User: The target is a bacterial YgjP-like metallopeptidase domain-containing protein, and the binder is a 92-residue minibinder.

Target sequence: MEIDGVGQILFERSNRAKHISISVKPFKGARVAVPYGVSFDKAKQFARSKSNWIKKHLDKMKQVEKEHEAFSNESTEINRAEATKQLVNRLNELSEQHGFSYNKVFVRNQKTRWGSCSSKNNISLNMMLVRLPDEMMDYVLLHELVHTRIKNHTHAFWAELNKFVGDAKGMSKKMNEYKVVLM

Starting design: DEEEIKELEEMYEKLDKIRMKLERLGDFLQREIDKVDEEGSDEEKKEELKRMQKFALKMLMKVKDMQDDILERLTKLDPEEYNVVEVGNPNN

The predicted pose of the binder on its target:
Amino acid sequence: MEIDGVGQILFERSNRAKHISISVKPFKGARVAVPYGVSFDKAKQFARSKSNWIKKHLDKMKQVEKEHEAFSNESTEINRAEATKQLVNRLNELSEQHGFSYNKVFVRNQKTRWGSCSSKNNISLNMMLVRLPDEMMDYVLLHELVHTRIKNHTHAFWAELNKFVGDAKGMSKKMNEYKVVLM
Amino acid sequence: DEEEIKELEEMYEKLDKIRMKLERLGDFLQREIDKVDEEGSDEEKKEELKRMQKFALKMLMKVKDMQDDILERLTKLDPEEYNVVEVGNPNN
Repeated sequence: MEIDGVGQILFERSNRAKHISISVKPFKGARVAVPYGVSFDKAKQFARSKSNWIKKHLDKMKQVEKEHEAFSNESTEINRAEATKQLVNRLNELSEQHGFSYNKVFVRNQKTRWGSCSSKNNISLNMMLVRLPDEMMDYVLLHELVHTRIKNHTHAFWAELNKFVGDAKGMSKKMNEYKVVLM
Repeated sequence: DEEEIKELEEMYEKLDKIRMKLERLGDFLQREIDKVDEEGSDEEKKEELKRMQKFALKMLMKVKDMQDDILERLTKLDPEEYNVVEVGNPNN
């Protein structure tokens, strides 16, 4: 079904939905979940009433898609050995500078996250970190180093990270803008 | 070996979805604890939230440790694709 100014919207019957719901996702477009017992005509009417919301979010998703494609097309092949050396060297510099220690570091390409720290203080880093501005790369490295001391995102975690980055929550929000690199 | 690599990678991705849900739960519980602290009144609710937070963290750590184990096995099966560096030897 098409709605003027919005384009094609997929309407799907849903066993689990209790209410008409609209979702907009990158590369998937707009979808409307229609509960059993609700007519598609009612669902279409609801979607028309939300057309400005749908258009706004579709435009946002088109911009996200465009940024993702630009990163993908501009990317020169990352040299795995050079990226690993750069990340490990920087991780060690920050670790020495701030008195951290870790066990092992894994460096790999990932689509879901920038880094992680396990209970054994093994740090996993995304190779794509080398494509970020230095301050954002350092933020992720320090984020995982602080996890060697504090395993969850409590007030204590953010206070500790703030000692090294100055605005840890602001940097966390800024990292959301770089998620397109992972897609 | 190629079939085992695929199975391990699939398991890693399934665990990663669980990891993300546990992190969101942990963040939600911390926000709820902060609300109780701001209101300054309901110590019993705060203790319940803290118990839930500890459990969520324990589960998160188990998932991350399972992901570590998968990465260790992948490194042995395909050392060209999966890199590991031990402390004190950053340049391999």

How does the design sit?

Expert: All structures and outcomes here are computed, with none measured in an experiment. Residues numbered above 100 belong to the target; lower ones are the binder's unless I say otherwise. The binder's first helix runs past Arg108, Thr112 and Arg113 toward His153 and Thr154. Its second covers Phe106, Cys117 to Ser119 and Lys151, and a short strand pairs with the target strand around Val105. This design is the first template, the running best on which each variant is built.

User: Asp16 hydrogen-bonds to Thr112 and pairs with Arg113, while loop residue Glu81 pairs with target Arg80. What do Asp16→Asn and Glu81→Leu do?

Expert: Predicted affinity falls. Asn16 hydrogen-bonds to Thr112 and Arg113, Leu81 merely packs against target Arg80, and contacts with His153 and Thr154 disappear. Giving up charge pairing may be the cost, though either mutation could be responsible.

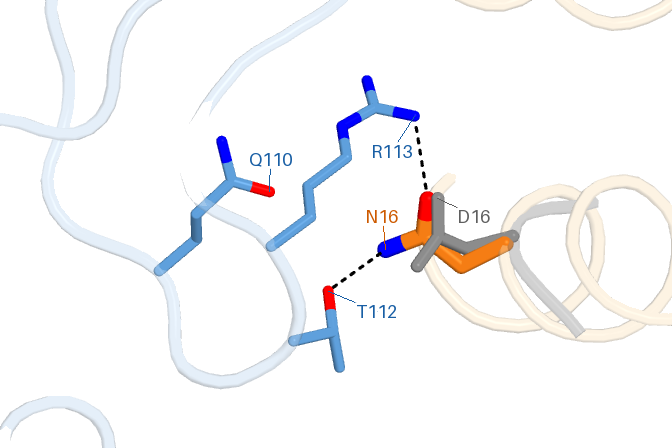
Asp16→Asn beside target Gln110, Thr112 and Arg113, with the old side chain gray, the new one orange and target residues blue. Dashes in these pictures mark polar contacts in a single prediction; the description keeps to bonds found in a majority of the models.

User: In the second helix, Leu57 rests against Lys151 and Asn152, and Asp65 hydrogen-bonds to Ser119. What about Leu57→Ile with Asp65→Gly?

Expert: Predicted binding is much weaker, and no reliable pose emerges. Glycine has no side chain to bond with Ser119, and both replacements suit a helix less well, which might explain it.

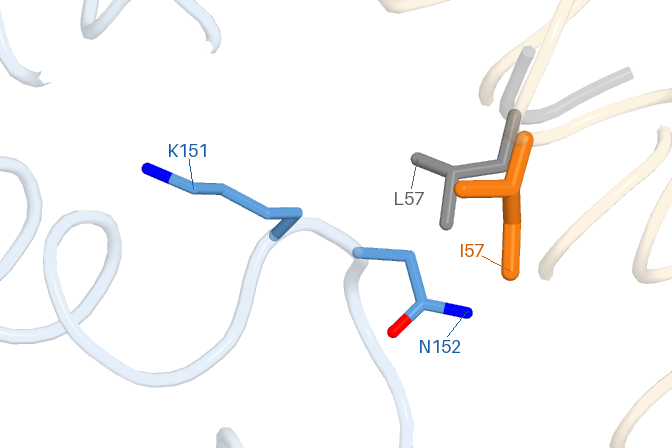
Leu57→Ile near target Lys151 and Asn152.

User: And Tyr12→Ser with Asp27→Lys? Tyr12 hydrogen-bonds to Arg108 and Arg113, and Asp27 to His153.

Expert: The variant has weaker predicted binding. Neither new residue keeps a lasting contact, and Gln30 leaves Thr154. The first helix probably loses grip at both ends.

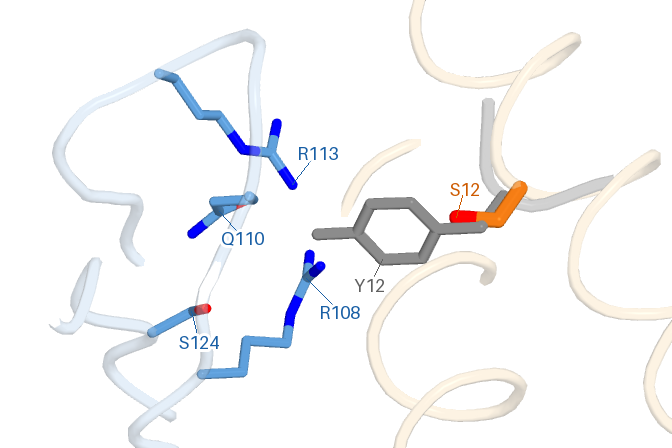
Tyr12→Ser with target Arg108, Gln110, Arg113 and Ser124.

User: Gln67 hydrogen-bonds to Arg113. Val85 pairs its backbone with Val105 and packs against it and target Val88. How do Gln67→Arg and Val85→Met fare?

Expert: Predicted affinity falls sharply, leaving no trustworthy pose. Arg67 could repel Arg113, and methionine favors a strand less than valine does, but these are inferences.

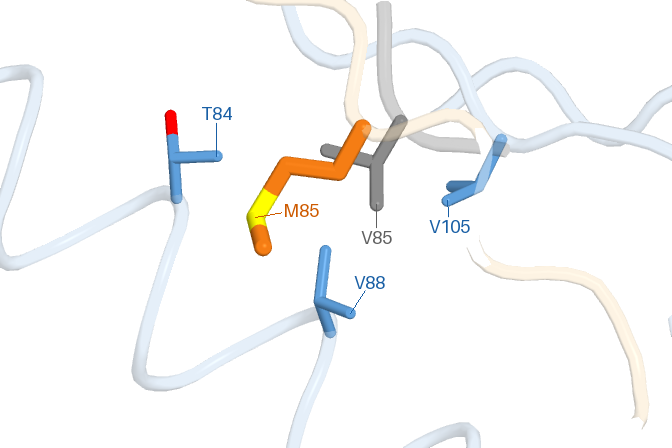
Val85→Met among target Thr84, Val88 and Val105.

User: Suppose Asp16→Leu, beside Thr112 and Arg113, comes with Met61→Tyr, where methionine lies against Ser119 and Lys151.

Expert: Binding is predicted to be weaker. Tyr61 adds Ser118 and a hydrogen bond to the Lys151 backbone, but Leu16 only packs on Thr112, and contacts with His153 and Thr154 go. The polar bonds lost at position 16 may outweigh the tyrosine's gains.

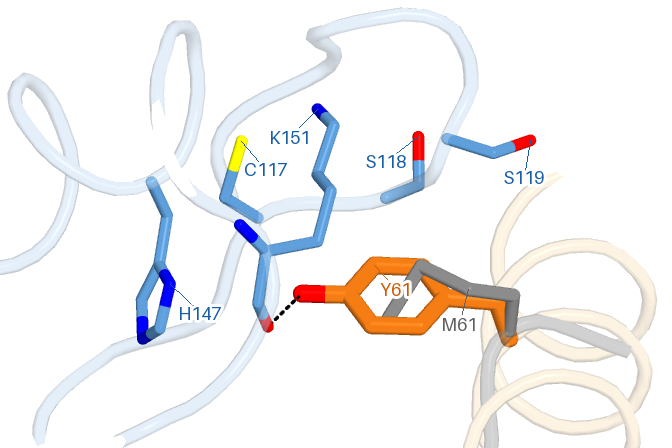
Met61→Tyr with target Cys117, Ser118, Ser119, His147 and Lys151.

User: On the strand, Asn83 hydrogen-bonds to target Thr84 and the Val107 backbone, and Glu86 leans on Lys104. What happens with Asn83→Ile and Glu86→Asn?

Expert: Predicted affinity rises, and this becomes the template. Ile83 keeps the backbone pairing and packs against target Thr84 and Val107, while Asn86 only grazes Asn103 and Lys104. Thr75 now meets Phe106. A greasy, strand-favoring isoleucine plausibly suits this site, though its effect isn't isolated.

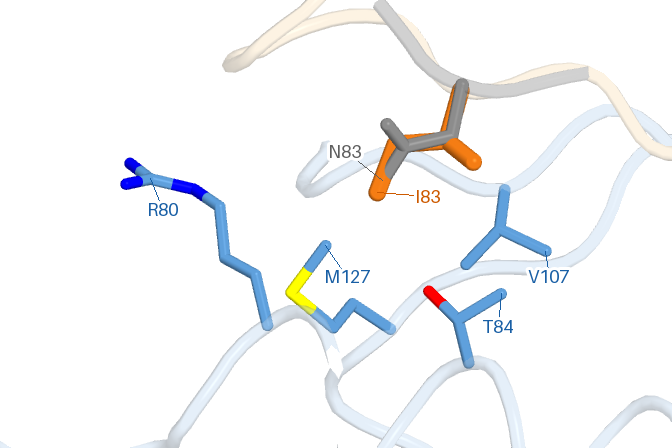
Asn83→Ile with target Arg80, Thr84, Val107 and Met127.

User: Arg19 lies against the like-charged Arg113, and Asp68 hydrogen-bonds to Ser118 and Asn122. What of Arg19→Tyr plus Asp68→Asn?

Expert: Predicted binding is about the same, so the template stays. Tyr19 packs against Arg113 and Ser116. Asn68 still bonds to Asn122 but only packs on Ser118, and Asp69 loses a salt bridge to Lys120. Relief from repulsion may offset those losses.

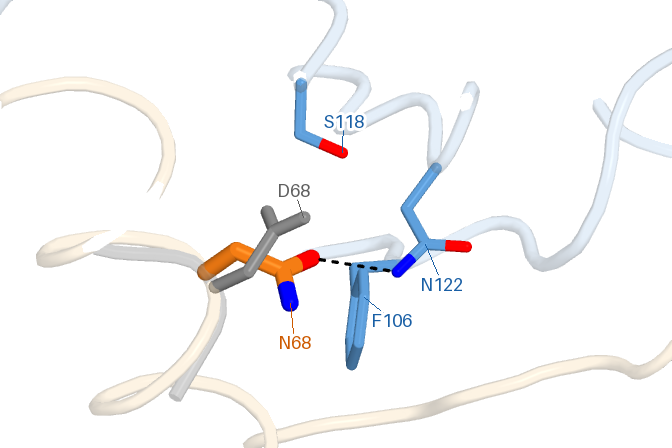
Asp68→Asn near target Phe106, Ser118 and Asn122.

User: Tyr12 and Leu71 both touch Arg108, and Leu71 also covers Phe106. Do Tyr12→Leu and Leu71→Ile change much?

Expert: Predicted affinity holds roughly level, and neither is kept. Ile71 preserves the leucine's contacts, while Leu12 hardly reaches Arg108. The tyrosine's hydrogen bonds therefore seem dispensable in this combination.

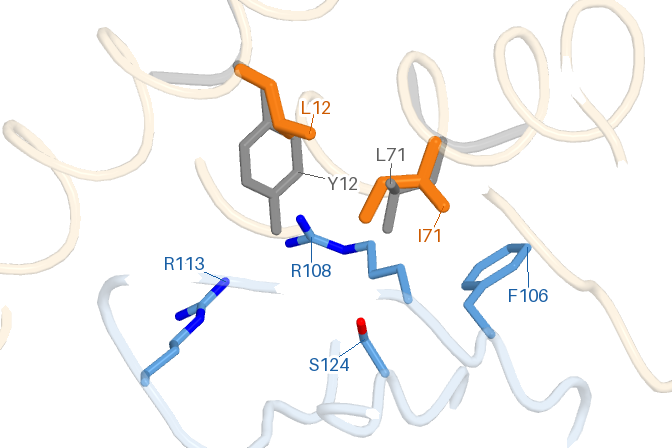
Leu71→Ile and Tyr12→Leu with target Phe106, Arg108, Arg113 and Ser124.

User: What if Tyr12→Lys, against Arg108, accompanies Glu72→Gln, where glutamate pairs with Lys104 and packs on Phe106?

Expert: Predicted binding is far weaker. Lys12 puts positive charge beside Arg108, and Gln72 loses the salt bridge, scarcely touching either partner. Both changes probably suit this basic surface poorly, despite a new Glu23 bridge to Arg113.

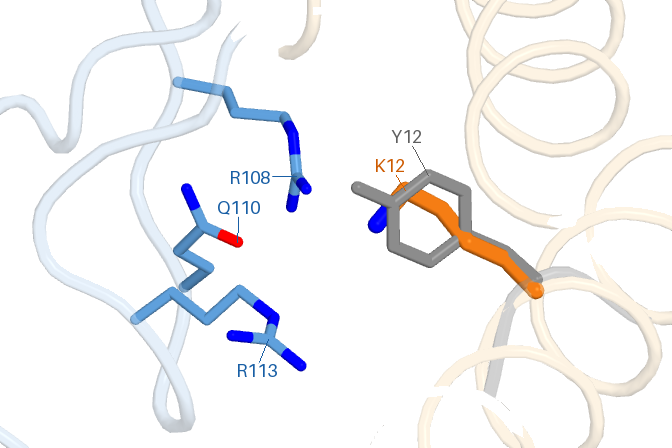
Tyr12→Lys beside target Arg108, Gln110 and Arg113.

User: Consider Asp16→Asn with Gln30→Met. Asp16 bonds to Thr112 and Arg113, while Gln30 only brushes His153, Thr154 and His155.

Expert: Predicted binding is stronger, making this the new template. Met30 packs against Thr154 and His155, and Asn16 hydrogen-bonds to Thr112 and Arg113. Glu9 gains a salt bridge to Arg108 and Glu13 bonds to Thr112, although Tyr12 loses its hydrogen bond to Arg108. Since Asn16 also appeared in a weaker variant, methionine's nonpolar packing is a plausible contributor, but the credit can't be divided.

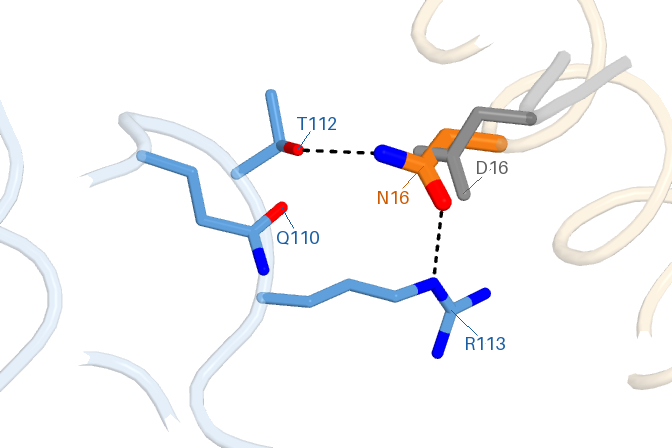
Asp16→Asn with target Gln110, Thr112 and Arg113.

User: Leu57 contacts Lys151 and Asn152, and Lys64 bonds to the Cys117 backbone and touches Ser118. How about Leu57→Gln with Lys64→Tyr?

Expert: There is a large fall in predicted affinity. Gln57 keeps only Asn152, Tyr64 lies against Arg113 and Ser116 instead, and the Glu9 and Glu13 contacts vanish. The ring likely cannot replace lysine's bond to the backbone.

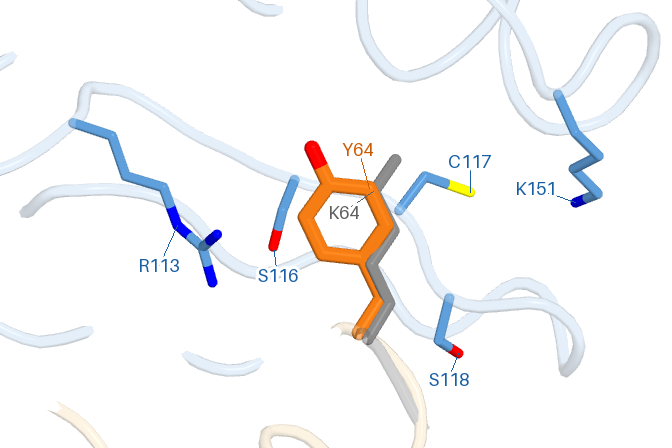
Lys64→Tyr among target Arg113, Ser116, Cys117, Ser118 and Lys151.

User: Arg19 now hydrogen-bonds to Ser116 as well as touching Arg113, and Asn86 skims Lys104. What follows from Arg19→Tyr and Asn86→Asp?

Expert: Predicted binding comes out much weaker. Asp86 packs against Lys104 without a salt bridge, Tyr19 retains only Arg113, and Glu23 loses its bridge to that arginine. Tyr19 was tolerated earlier, so the cause may be Asp86 or the changed polar network in this template.

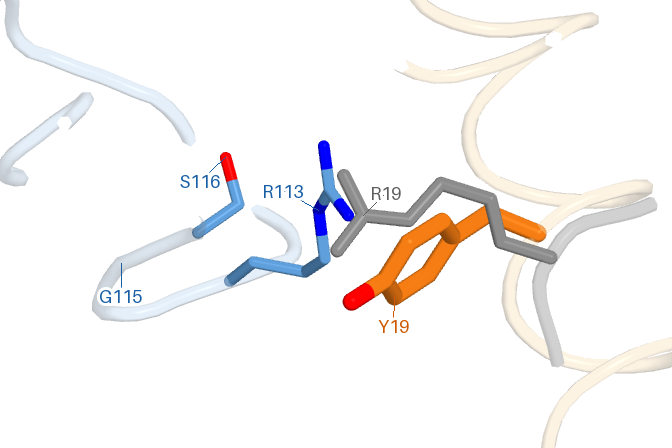
Arg19→Tyr near target Arg113, Gly115 and Ser116.

User: Asn16 bonds to Thr112 and Arg113, and the binder's Val84 packs against Lys104 and Phe106. What about Asn16→Lys and Val84→Ala?

Expert: Predicted affinity falls steeply, and the binder's placement is uncertain. Lysine might repel Arg113, while alanine would cover less of the target strand.

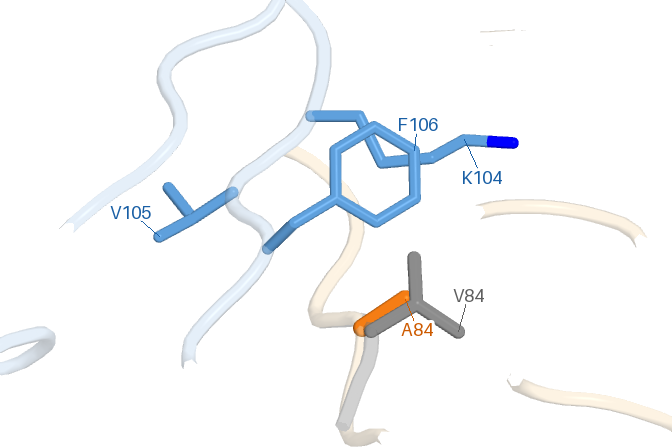
Val84→Ala opposite target Lys104, Val105 and Phe106.

User: And Tyr12→Phe with Thr75→Ile? Tyr12 rests on Arg108, and Thr75 on Phe106.

Expert: These give far weaker predicted binding. Both new residues keep the same partners, and only Glu9's bridge to Arg108 is lost. The contacts don't explain so large a drop.

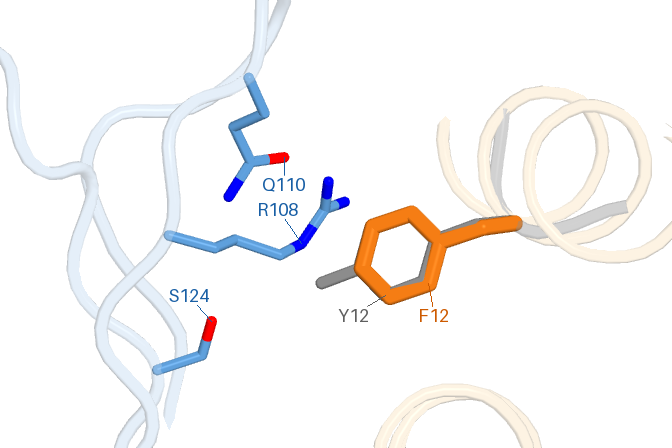
Tyr12→Phe with target Arg108, Gln110 and Ser124.

User: Glu23 pairs with Arg113, and Leu71 packs against Phe106 and Arg108. What do Glu23→Gln and Leu71→Lys bring?

Expert: Predicted affinity falls a long way, with no dependable pose. Presumably it hurts to remove an acid near one arginine while putting positive charge on a greasy patch beside another.

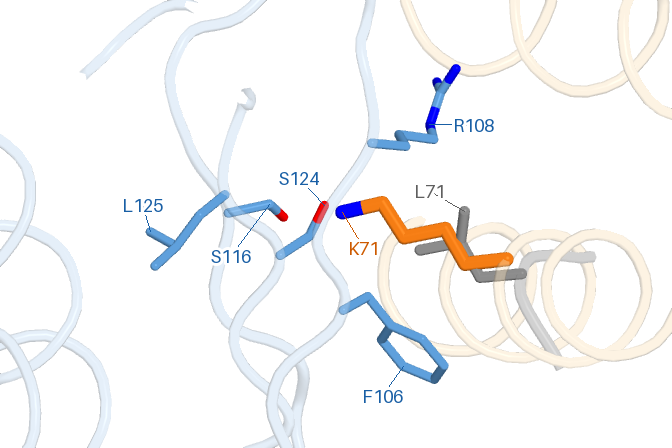
Leu71→Lys, overlaid on the template's pose, with target Phe106, Arg108, Ser116, Ser124 and Leu125.

User: What about Tyr12→Gln, at Arg108, together with Val84→Ala, over Lys104 and Phe106?

Expert: Binding is predicted to be much weaker. Gln12 hardly meets Arg108, Ala84 keeps only Phe106, and Glu9 and Glu13 disengage. Both Ala84 variants fare badly, suggesting that valine's bulk matters, though neither tests it alone.

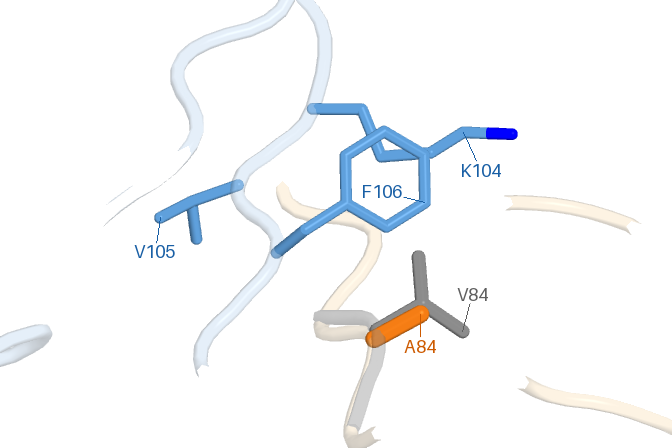
Val84→Ala beside target Lys104, Val105 and Phe106.

User: Take Asn16→Asp, which currently bonds to Thr112 and Arg113, with Leu57→Tyr, which touches Lys151 and Asn152.

Expert: Predicted affinity falls. Asp16 restores the salt bridge to Arg113, but the Glu9 and Glu13 contacts go, and Tyr57 trades Lys151 for Thr154. Leucine may simply fit best, or aspartate may crowd the nearby acids with negative charge.

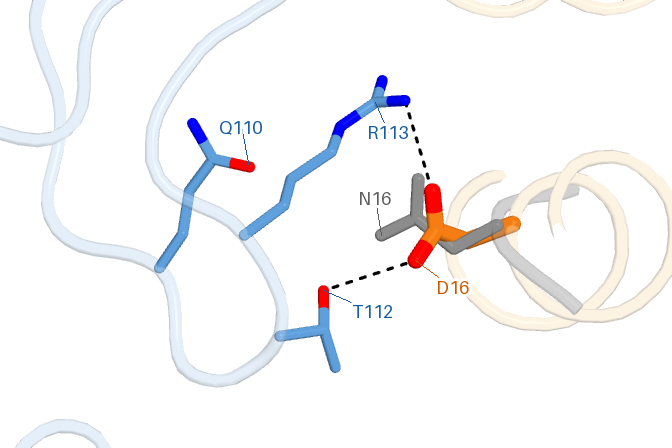
Asn16→Asp near target Gln110, Thr112 and Arg113.

User: Glu13 hydrogen-bonds to Thr112, and Glu81 pairs with target Arg80. How do Glu13→Leu and Glu81→Gly turn out?

Expert: Predicted binding is far weaker. Both new residues barely reach the target, and Glu9, Asn16 and Arg19 lose their bonds to Arg108, Arg113 and Ser116, respectively. The acids probably help anchor the helix and loop.

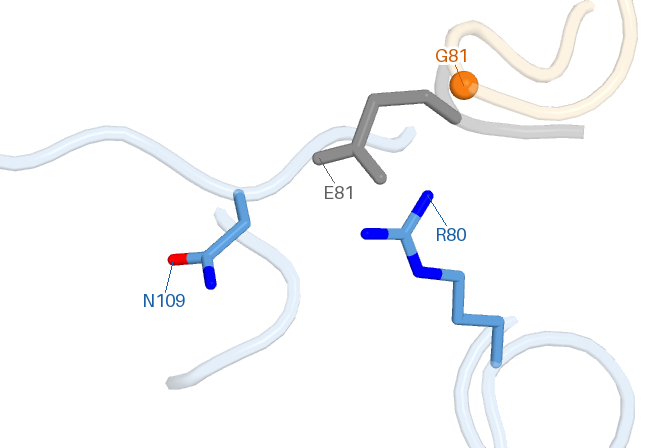
Glu81→Gly with target Arg80 and Asn109.

User: Which design is best overall?

Expert: The template carrying Asp16→Asn, Gln30→Met, Asn83→Ile and Glu86→Asn. Its predicted binding is much stronger than the starting design's, and its interface is modelled with confidence.

Final design: DEEEIKELEEMYEKLNKIRMKLERLGDFLMREIDKVDEEGSDEEKKEELKRMQKFALKMLMKVKDMQDDILERLTKLDPEEYIVVNVGNPNN

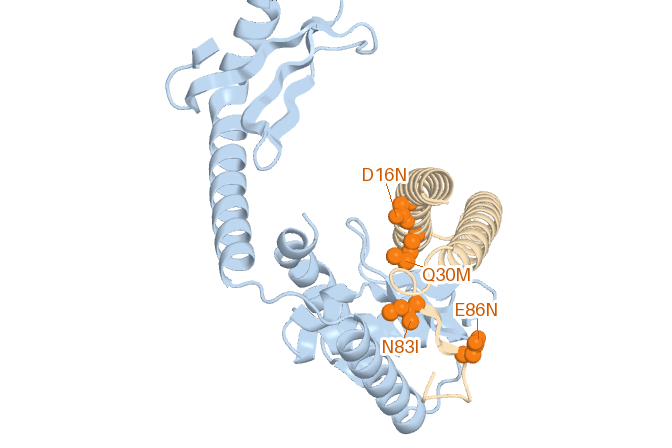
The final complex, with the target pale blue, the binder pale orange and side chains that differ from the start as orange spheres.

User: What does this target want from a binder?

Expert: The predictions favor a paired strand with branched, nonpolar side chains at binder positions 83 to 85, against the target's Lys104 to Val107. They also favor leucine or isoleucine at 71 over Phe106, Leu57 by Lys151 and Asn152, and Met30 on Thr154 and His155.

Around that packing, they favor acids facing basic residues: Glu9 at Arg108, Glu23 at Arg113, Glu72 at Lys104 and Glu81 at target Arg80. Glu13, Asn16, Lys64, Asp65 and Asp68 supply hydrogen bonds to the loops and strands from Thr112 to Asn122. Tyrosine remains the safest choice at 12, though leucine is tolerated.

They argue against new positive charge near Arg108 and Arg113, glycine at 65 or 81, and shrinking Val84. Because the mutations come in pairs, each single-position preference remains an inference.